Scientist: How does a small helical binder settle onto a surface where acidic and basic side chains are crowded together beside a tryptophan? That is the problem at this site on a DUF2267 domain-containing protein from Streptomycetaceae.

The target sequence is: MRYEEMTGLVQARAQLPDRQSAERAVRATLETLAERIPDGLADHMAAQLPHEAAEPLRRVAASHEGSPEERAYRRDHGERFDLTGFAGRIAWRTEHTEEEALREAAAFFEVLDSAVDPELMEKLYGVLPNDIRELLPESRAEQSAPPE

The starting minibinder is: SPRMTREELIEELKKLEELFKKVSSEDAPMISVMIEDVKRSLKLGDYEEAEELLKRLRESIDRALERQQQ

Colleague: The binder's second helix does most of the touching, helped by the following loop and third helix. Every structure and outcome here is a computed prediction about that interface, with nothing measured.

Scientist: With the starting design as the reference, what does M34Q do?

Colleague: Predicted affinity rises, and this mutant becomes the reference. In the second helix, glutamine rests against the target's W92 just as methionine does. A polar amide may suit the charged surroundings, though the contacts show no clear cause.

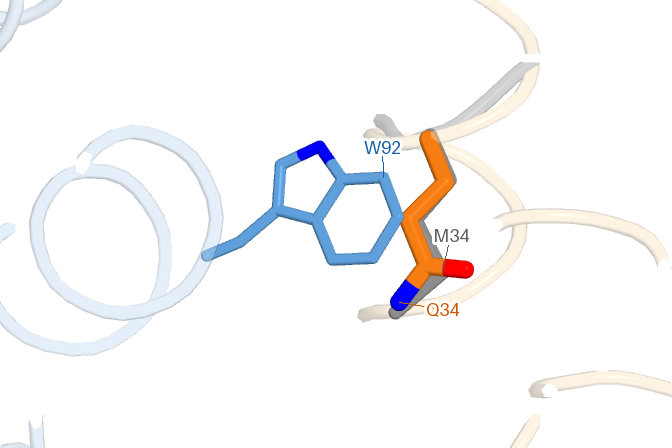
M34Q beside the target's W92, with the old side chain gray, the new one orange and target residues blue. Each close-up shows one of several predicted models, with close polar atoms joined by dashes; a bond that most other predictions lack is treated as absent in the text.

Scientist: And R40H+K43R+D46E?

Colleague: It scores far below the reference. In the second helix, R40 forms salt bridges with the target's E31 and E35 and a hydrogen bond to its S63, whereas histidine only lies against target R59. The new R43 hardly reaches target S63, and in the loop E46 loses aspartate's salt bridge to target R59. Keeping a charge need not preserve its pairing, but the blame cannot be divided.

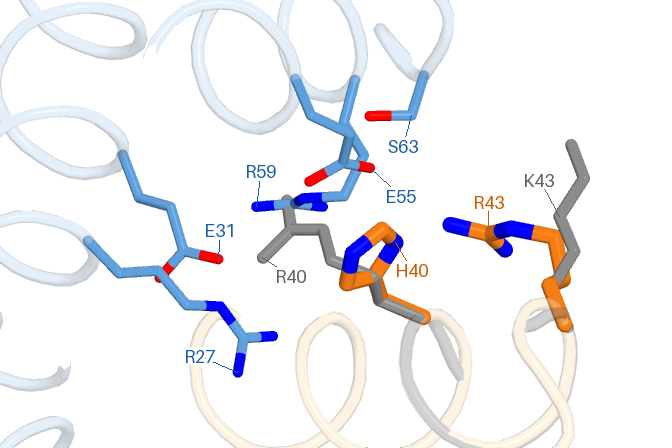
R40H+K43R near target E31, R59 and S63, with the old binder overlaid on the new pose.

Scientist: What about L44A+L53I+R56Y?

Colleague: Computed binding goes down sharply, and no reliable bound arrangement emerges. In the reference, L44 leans on the target's R59 and L53 grazes its W92. R56, in the third helix, lies against target W92 and E95 and hydrogen-bonds to the W92 backbone. Losing several supports together may be too much.

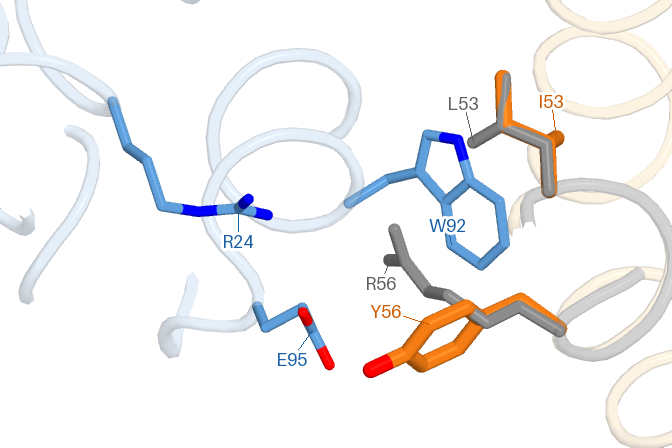
R56Y+L53I overlaid on the earlier pose, near target W92 and E95.

Scientist: How does Q34D+E49D fare?

Colleague: It is a much poorer predicted binder, with no dependable placement. Both side chains shorten. That could put a charge against the target's W92 and withdraw the third helix's E49 from its salt bridge with target R59.

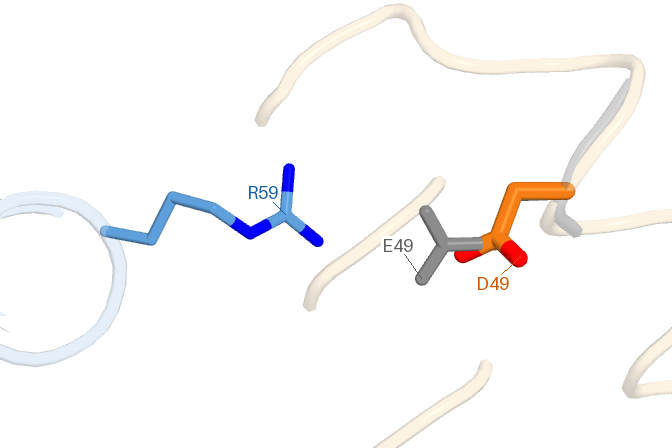
E49D overlaid on the earlier pose, near target R59.

Scientist: And M30L+E49F?

Colleague: Predicted affinity falls steeply. Leucine in the second helix keeps methionine's contact with the target's G88 and adds its R89, but phenylalanine finds no stable partner. Target R59 loses its salt bridges to binder E49 and D46, while binder R40 gives up target S63 and approaches R59, a like charge. That disrupted polar network may explain the drop.

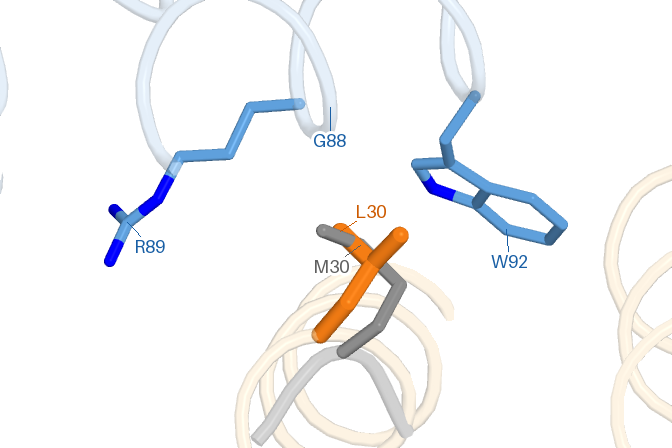
M30L near target G88, R89 and W92.

Scientist: What happens with E36K+L57T?

Colleague: This mutant is predicted to bind better and becomes the reference. E36, in the second helix, pairs with the target's R74 but sits near its acidic E35 and E79. Lysine turns those repulsions into salt bridges, although it lies near target R89. Position 57 only brushes target W92 either way, so the charge reversal is the likelier cause, though it is not isolated.

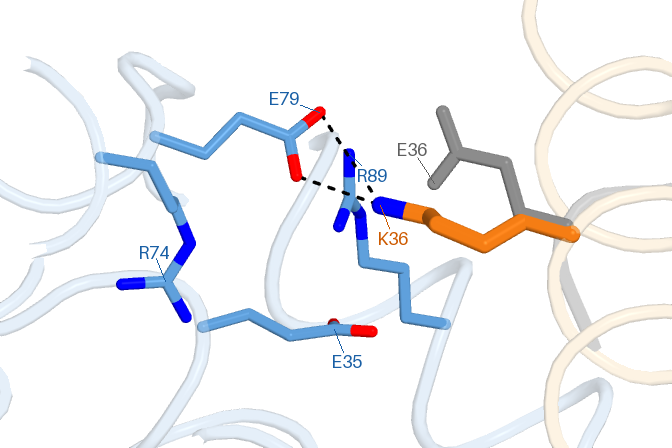
E36K among target E35, R74, E79 and R89.

Scientist: What about K39A+S60T?

Colleague: Computed binding goes down. Alanine cannot reach the target's E65, which K39 touches from the second helix, while position 60 skims target W92 before and after. Binder K36 also loses its bridge to target E35, and binder K43 its hydrogen bond to the target's H64 backbone, suggesting a wider loosening.

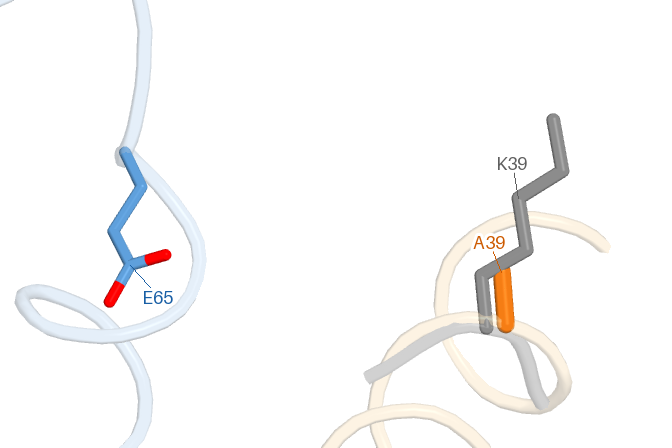
K39A near target E65.

Scientist: Does L53F change anything?

Colleague: It scores about level with the reference, which stays. The ring on the third helix makes fuller contact with the target's W92, and binder D37 settles against target R93, yet the extra packing brings no clear predicted gain.

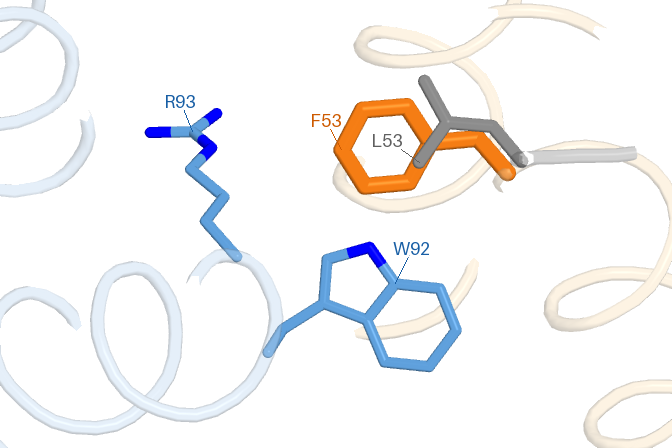
L53F near target W92 and R93.

Scientist: And K43I+L44F+Q69A?

Colleague: It is a better predicted binder, and all three mutations pass into the reference. F44, late in the second helix, takes over leucine's contact with the target's R59, and an aromatic face can suit arginine. Binder K39 gains a salt bridge to target E65. Against that, I43 loses lysine's hydrogen bond to the target backbone, and binder E49 loses its bridge to target R59. Position 69 has no lasting target contact in either form. No single mutation can take the credit.

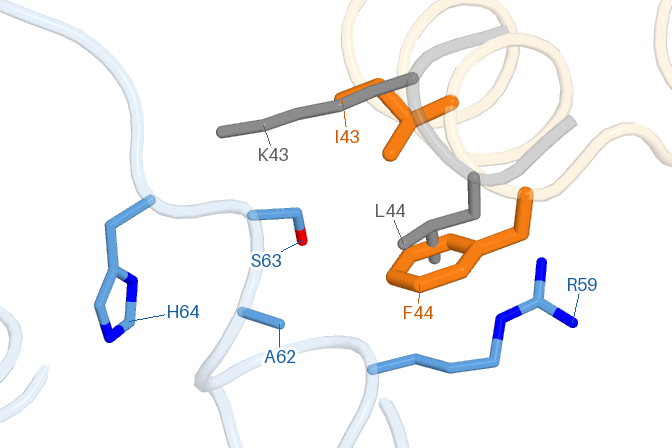
L44F+K43I near target R59, S63 and H64.

Scientist: How about M30S+R56T?

Colleague: It scores far below the reference, and the prediction cannot place it with confidence. These short side chains probably cannot replace methionine against the target's G88 or arginine against its W92 and E95.

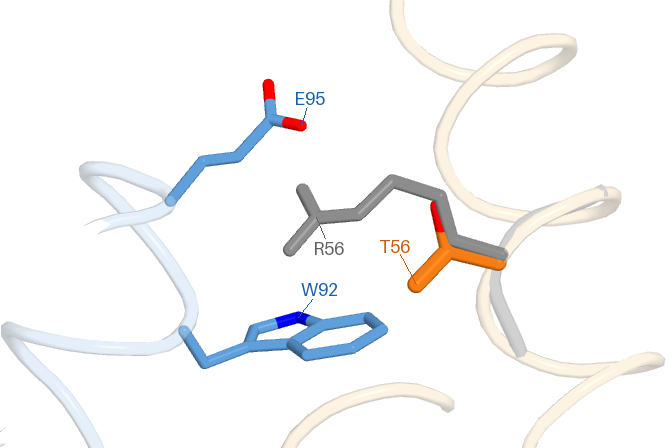
R56T overlaid on the earlier pose, near target W92 and E95.

Scientist: What does F44Y+T57P do?

Colleague: Predicted affinity drops a long way. Tyrosine still lies against the target's R59, but binder M30, Q34 and K36 lose contacts with target G88, W92 and E35, respectively. Proline lacks the backbone hydrogen a helix needs, so it may distort the third helix and shift the binder.

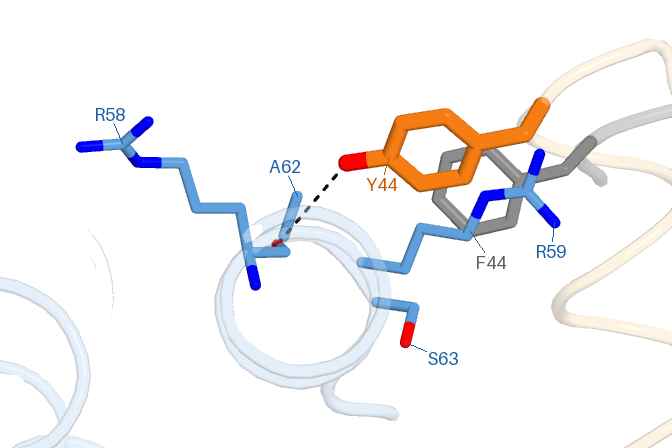
F44Y near target R59, A62 and S63.

Scientist: And Q34F+R40G?

Colleague: This mutant is predicted to bind much worse. Phenylalanine keeps the contact with the target's W92, but glycine abandons everything R40 holds: target E31, E35, V60 and S63. Glycine also tends to destabilize helices, so I suspect it most.

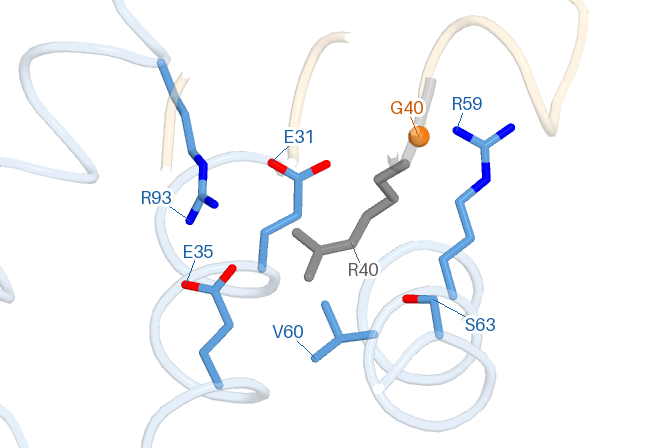
R40G near target E31, E35, V60 and S63.

Scientist: What about K36M+F44Y+D46F?

Colleague: It scores below the reference. Methionine touches the target's E65 but cannot replace lysine's salt bridges to its E35 and E79. Y44 and F46 both lie against target R59, which loses its pairing with D46. Packing seems a poor trade for these charge pairs. F44Y is present in this milder drop too, which adds to the suspicion of the earlier proline.

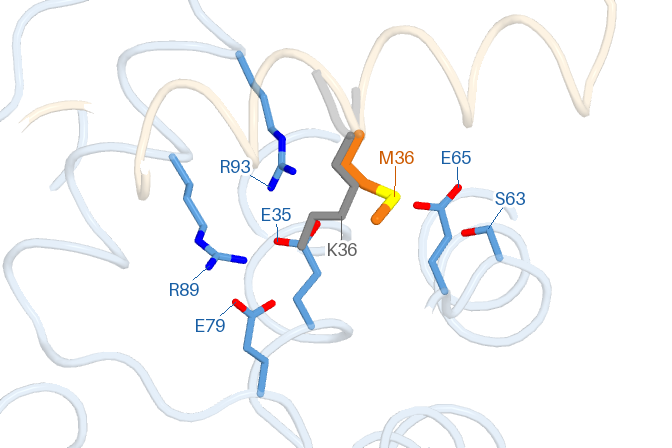
K36M near target E35, E65 and E79.

Scientist: And E51Q?

Colleague: Computed binding is essentially unchanged, so the reference stands. Neither side chain at this third-helix position engages the target consistently.

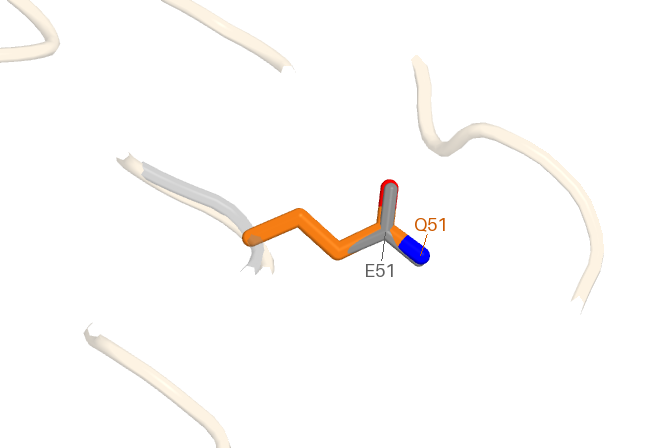
E51Q, with no target residue close enough to be drawn.

Scientist: What does R40Y do?

Colleague: Predicted affinity falls. Tyrosine rests on the target's S63 but loses the hydrogen bond there and the salt bridges to its E31 and E35. As a lone mutation, it suggests that arginine's charge and reach outweigh its unfavorable closeness to target R93.

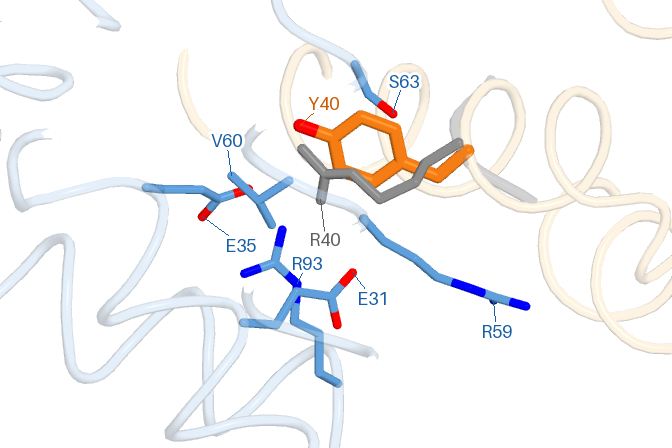
R40Y near target E31, E35, S63 and R93.

Scientist: And R56F?

Colleague: It is a far poorer predicted binder. The ring still meets the target's W92, but the hydrogen bond to that residue's backbone and the contact with target E95 are gone. A new hydrogen bond from binder D37 to target W92 does not compensate. Arginine appears to supply both a packing surface and a polar tip, and its loss may also explain the earlier mutants at this position.

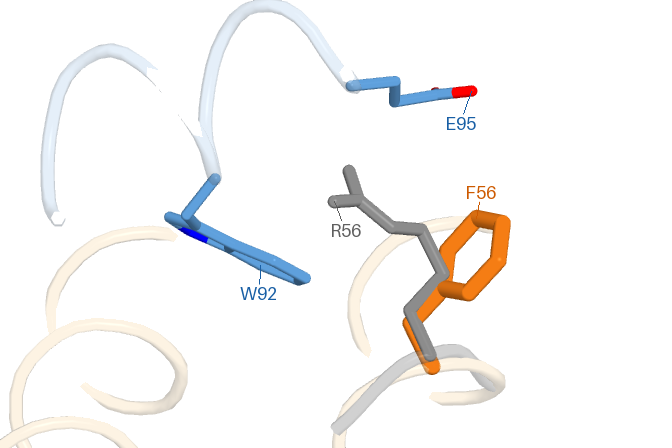
R56F near target W92 and E95.

Scientist: How does V33W+Q34I+D37Y fare?

Colleague: Computed binding goes down by a wide margin. On the second helix, tryptophan extends valine's contact with the target's R89 to its E35, W92 and R93, while isoleucine stays on target W92. Tyrosine hydrogen-bonds to target E31 but gives up aspartate's salt bridge to target R93. Binder K36 loses its bridges to target E35 and E79, so the added bulk may be displacing charge pairs.

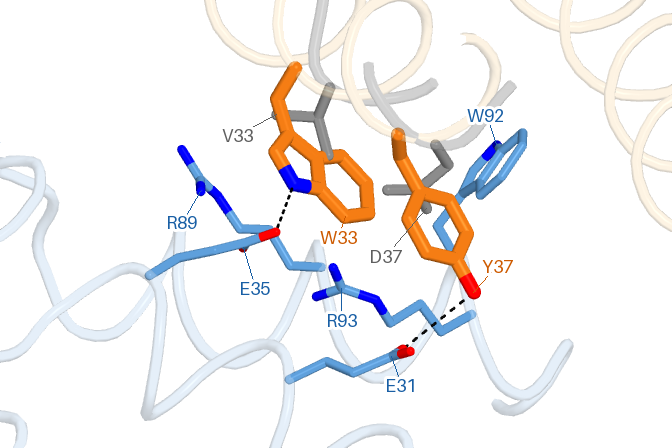
D37Y+V33W near target E31, E35, R89, W92 and R93.

Scientist: And V33S+K39D+R40Y?

Colleague: It scores far below the reference, with no trustworthy bound structure. Serine offers less surface to the target's R89, and aspartate would put a like charge near its E65. R40Y alone costs less, so the other mutations probably add to the damage.

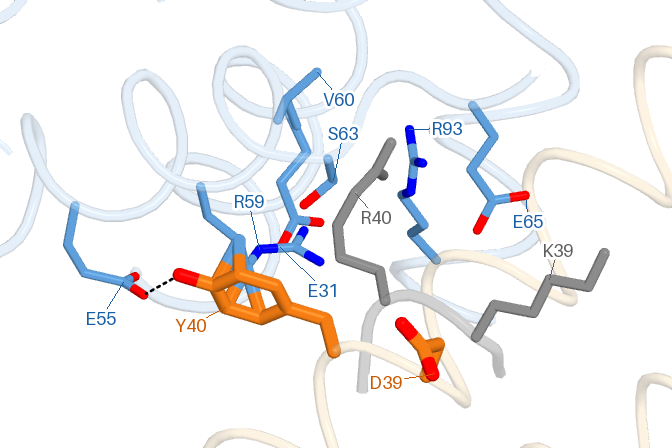
R40Y+K39D overlaid on the earlier pose, near target E31, S63 and E65.

Scientist: Which design comes out best overall?

Colleague: The one carrying M34Q+E36K+K43I+L44F+L57T+Q69A. It is predicted to bind far better than the start, with a confidently modelled interface.

Its sequence is: SPRMTREELIEELKKLEELFKKVSSEDAPMISVQIKDVKRSLIFGDYEEAEELLKRTRESIDRALERQAQ

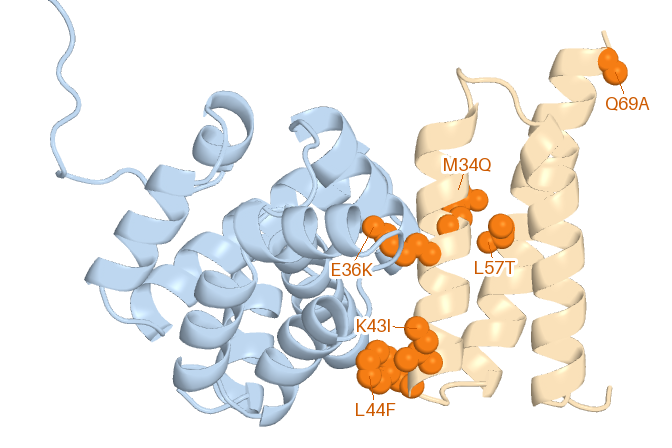
The final complex, with the target pale blue, the binder pale orange and side chains that differ from the start as orange spheres.

Scientist: So what does this target want from a binder?

Colleague: The predictions favor long, positive side chains on the second helix: K36 for the target's E35 and E79, K39 for its E65, and R40 for its E31, E35 and S63. They favor binder R56 against target W92 and E95. Single mutations support the two arginines, while the lysines rest on combined ones.

The target's arginines are met by binder acids, D37 at R93 and D46 at R59. Binder M30, V33, Q34 and F44 supply packing against target G88, R89, W92 and R59, respectively, and binder positions 51 and 53 show some tolerance. The predictions argue against trading charge pairs for bulk, shortening the side chains that reach the target, and putting proline or glycine into the contacting helices.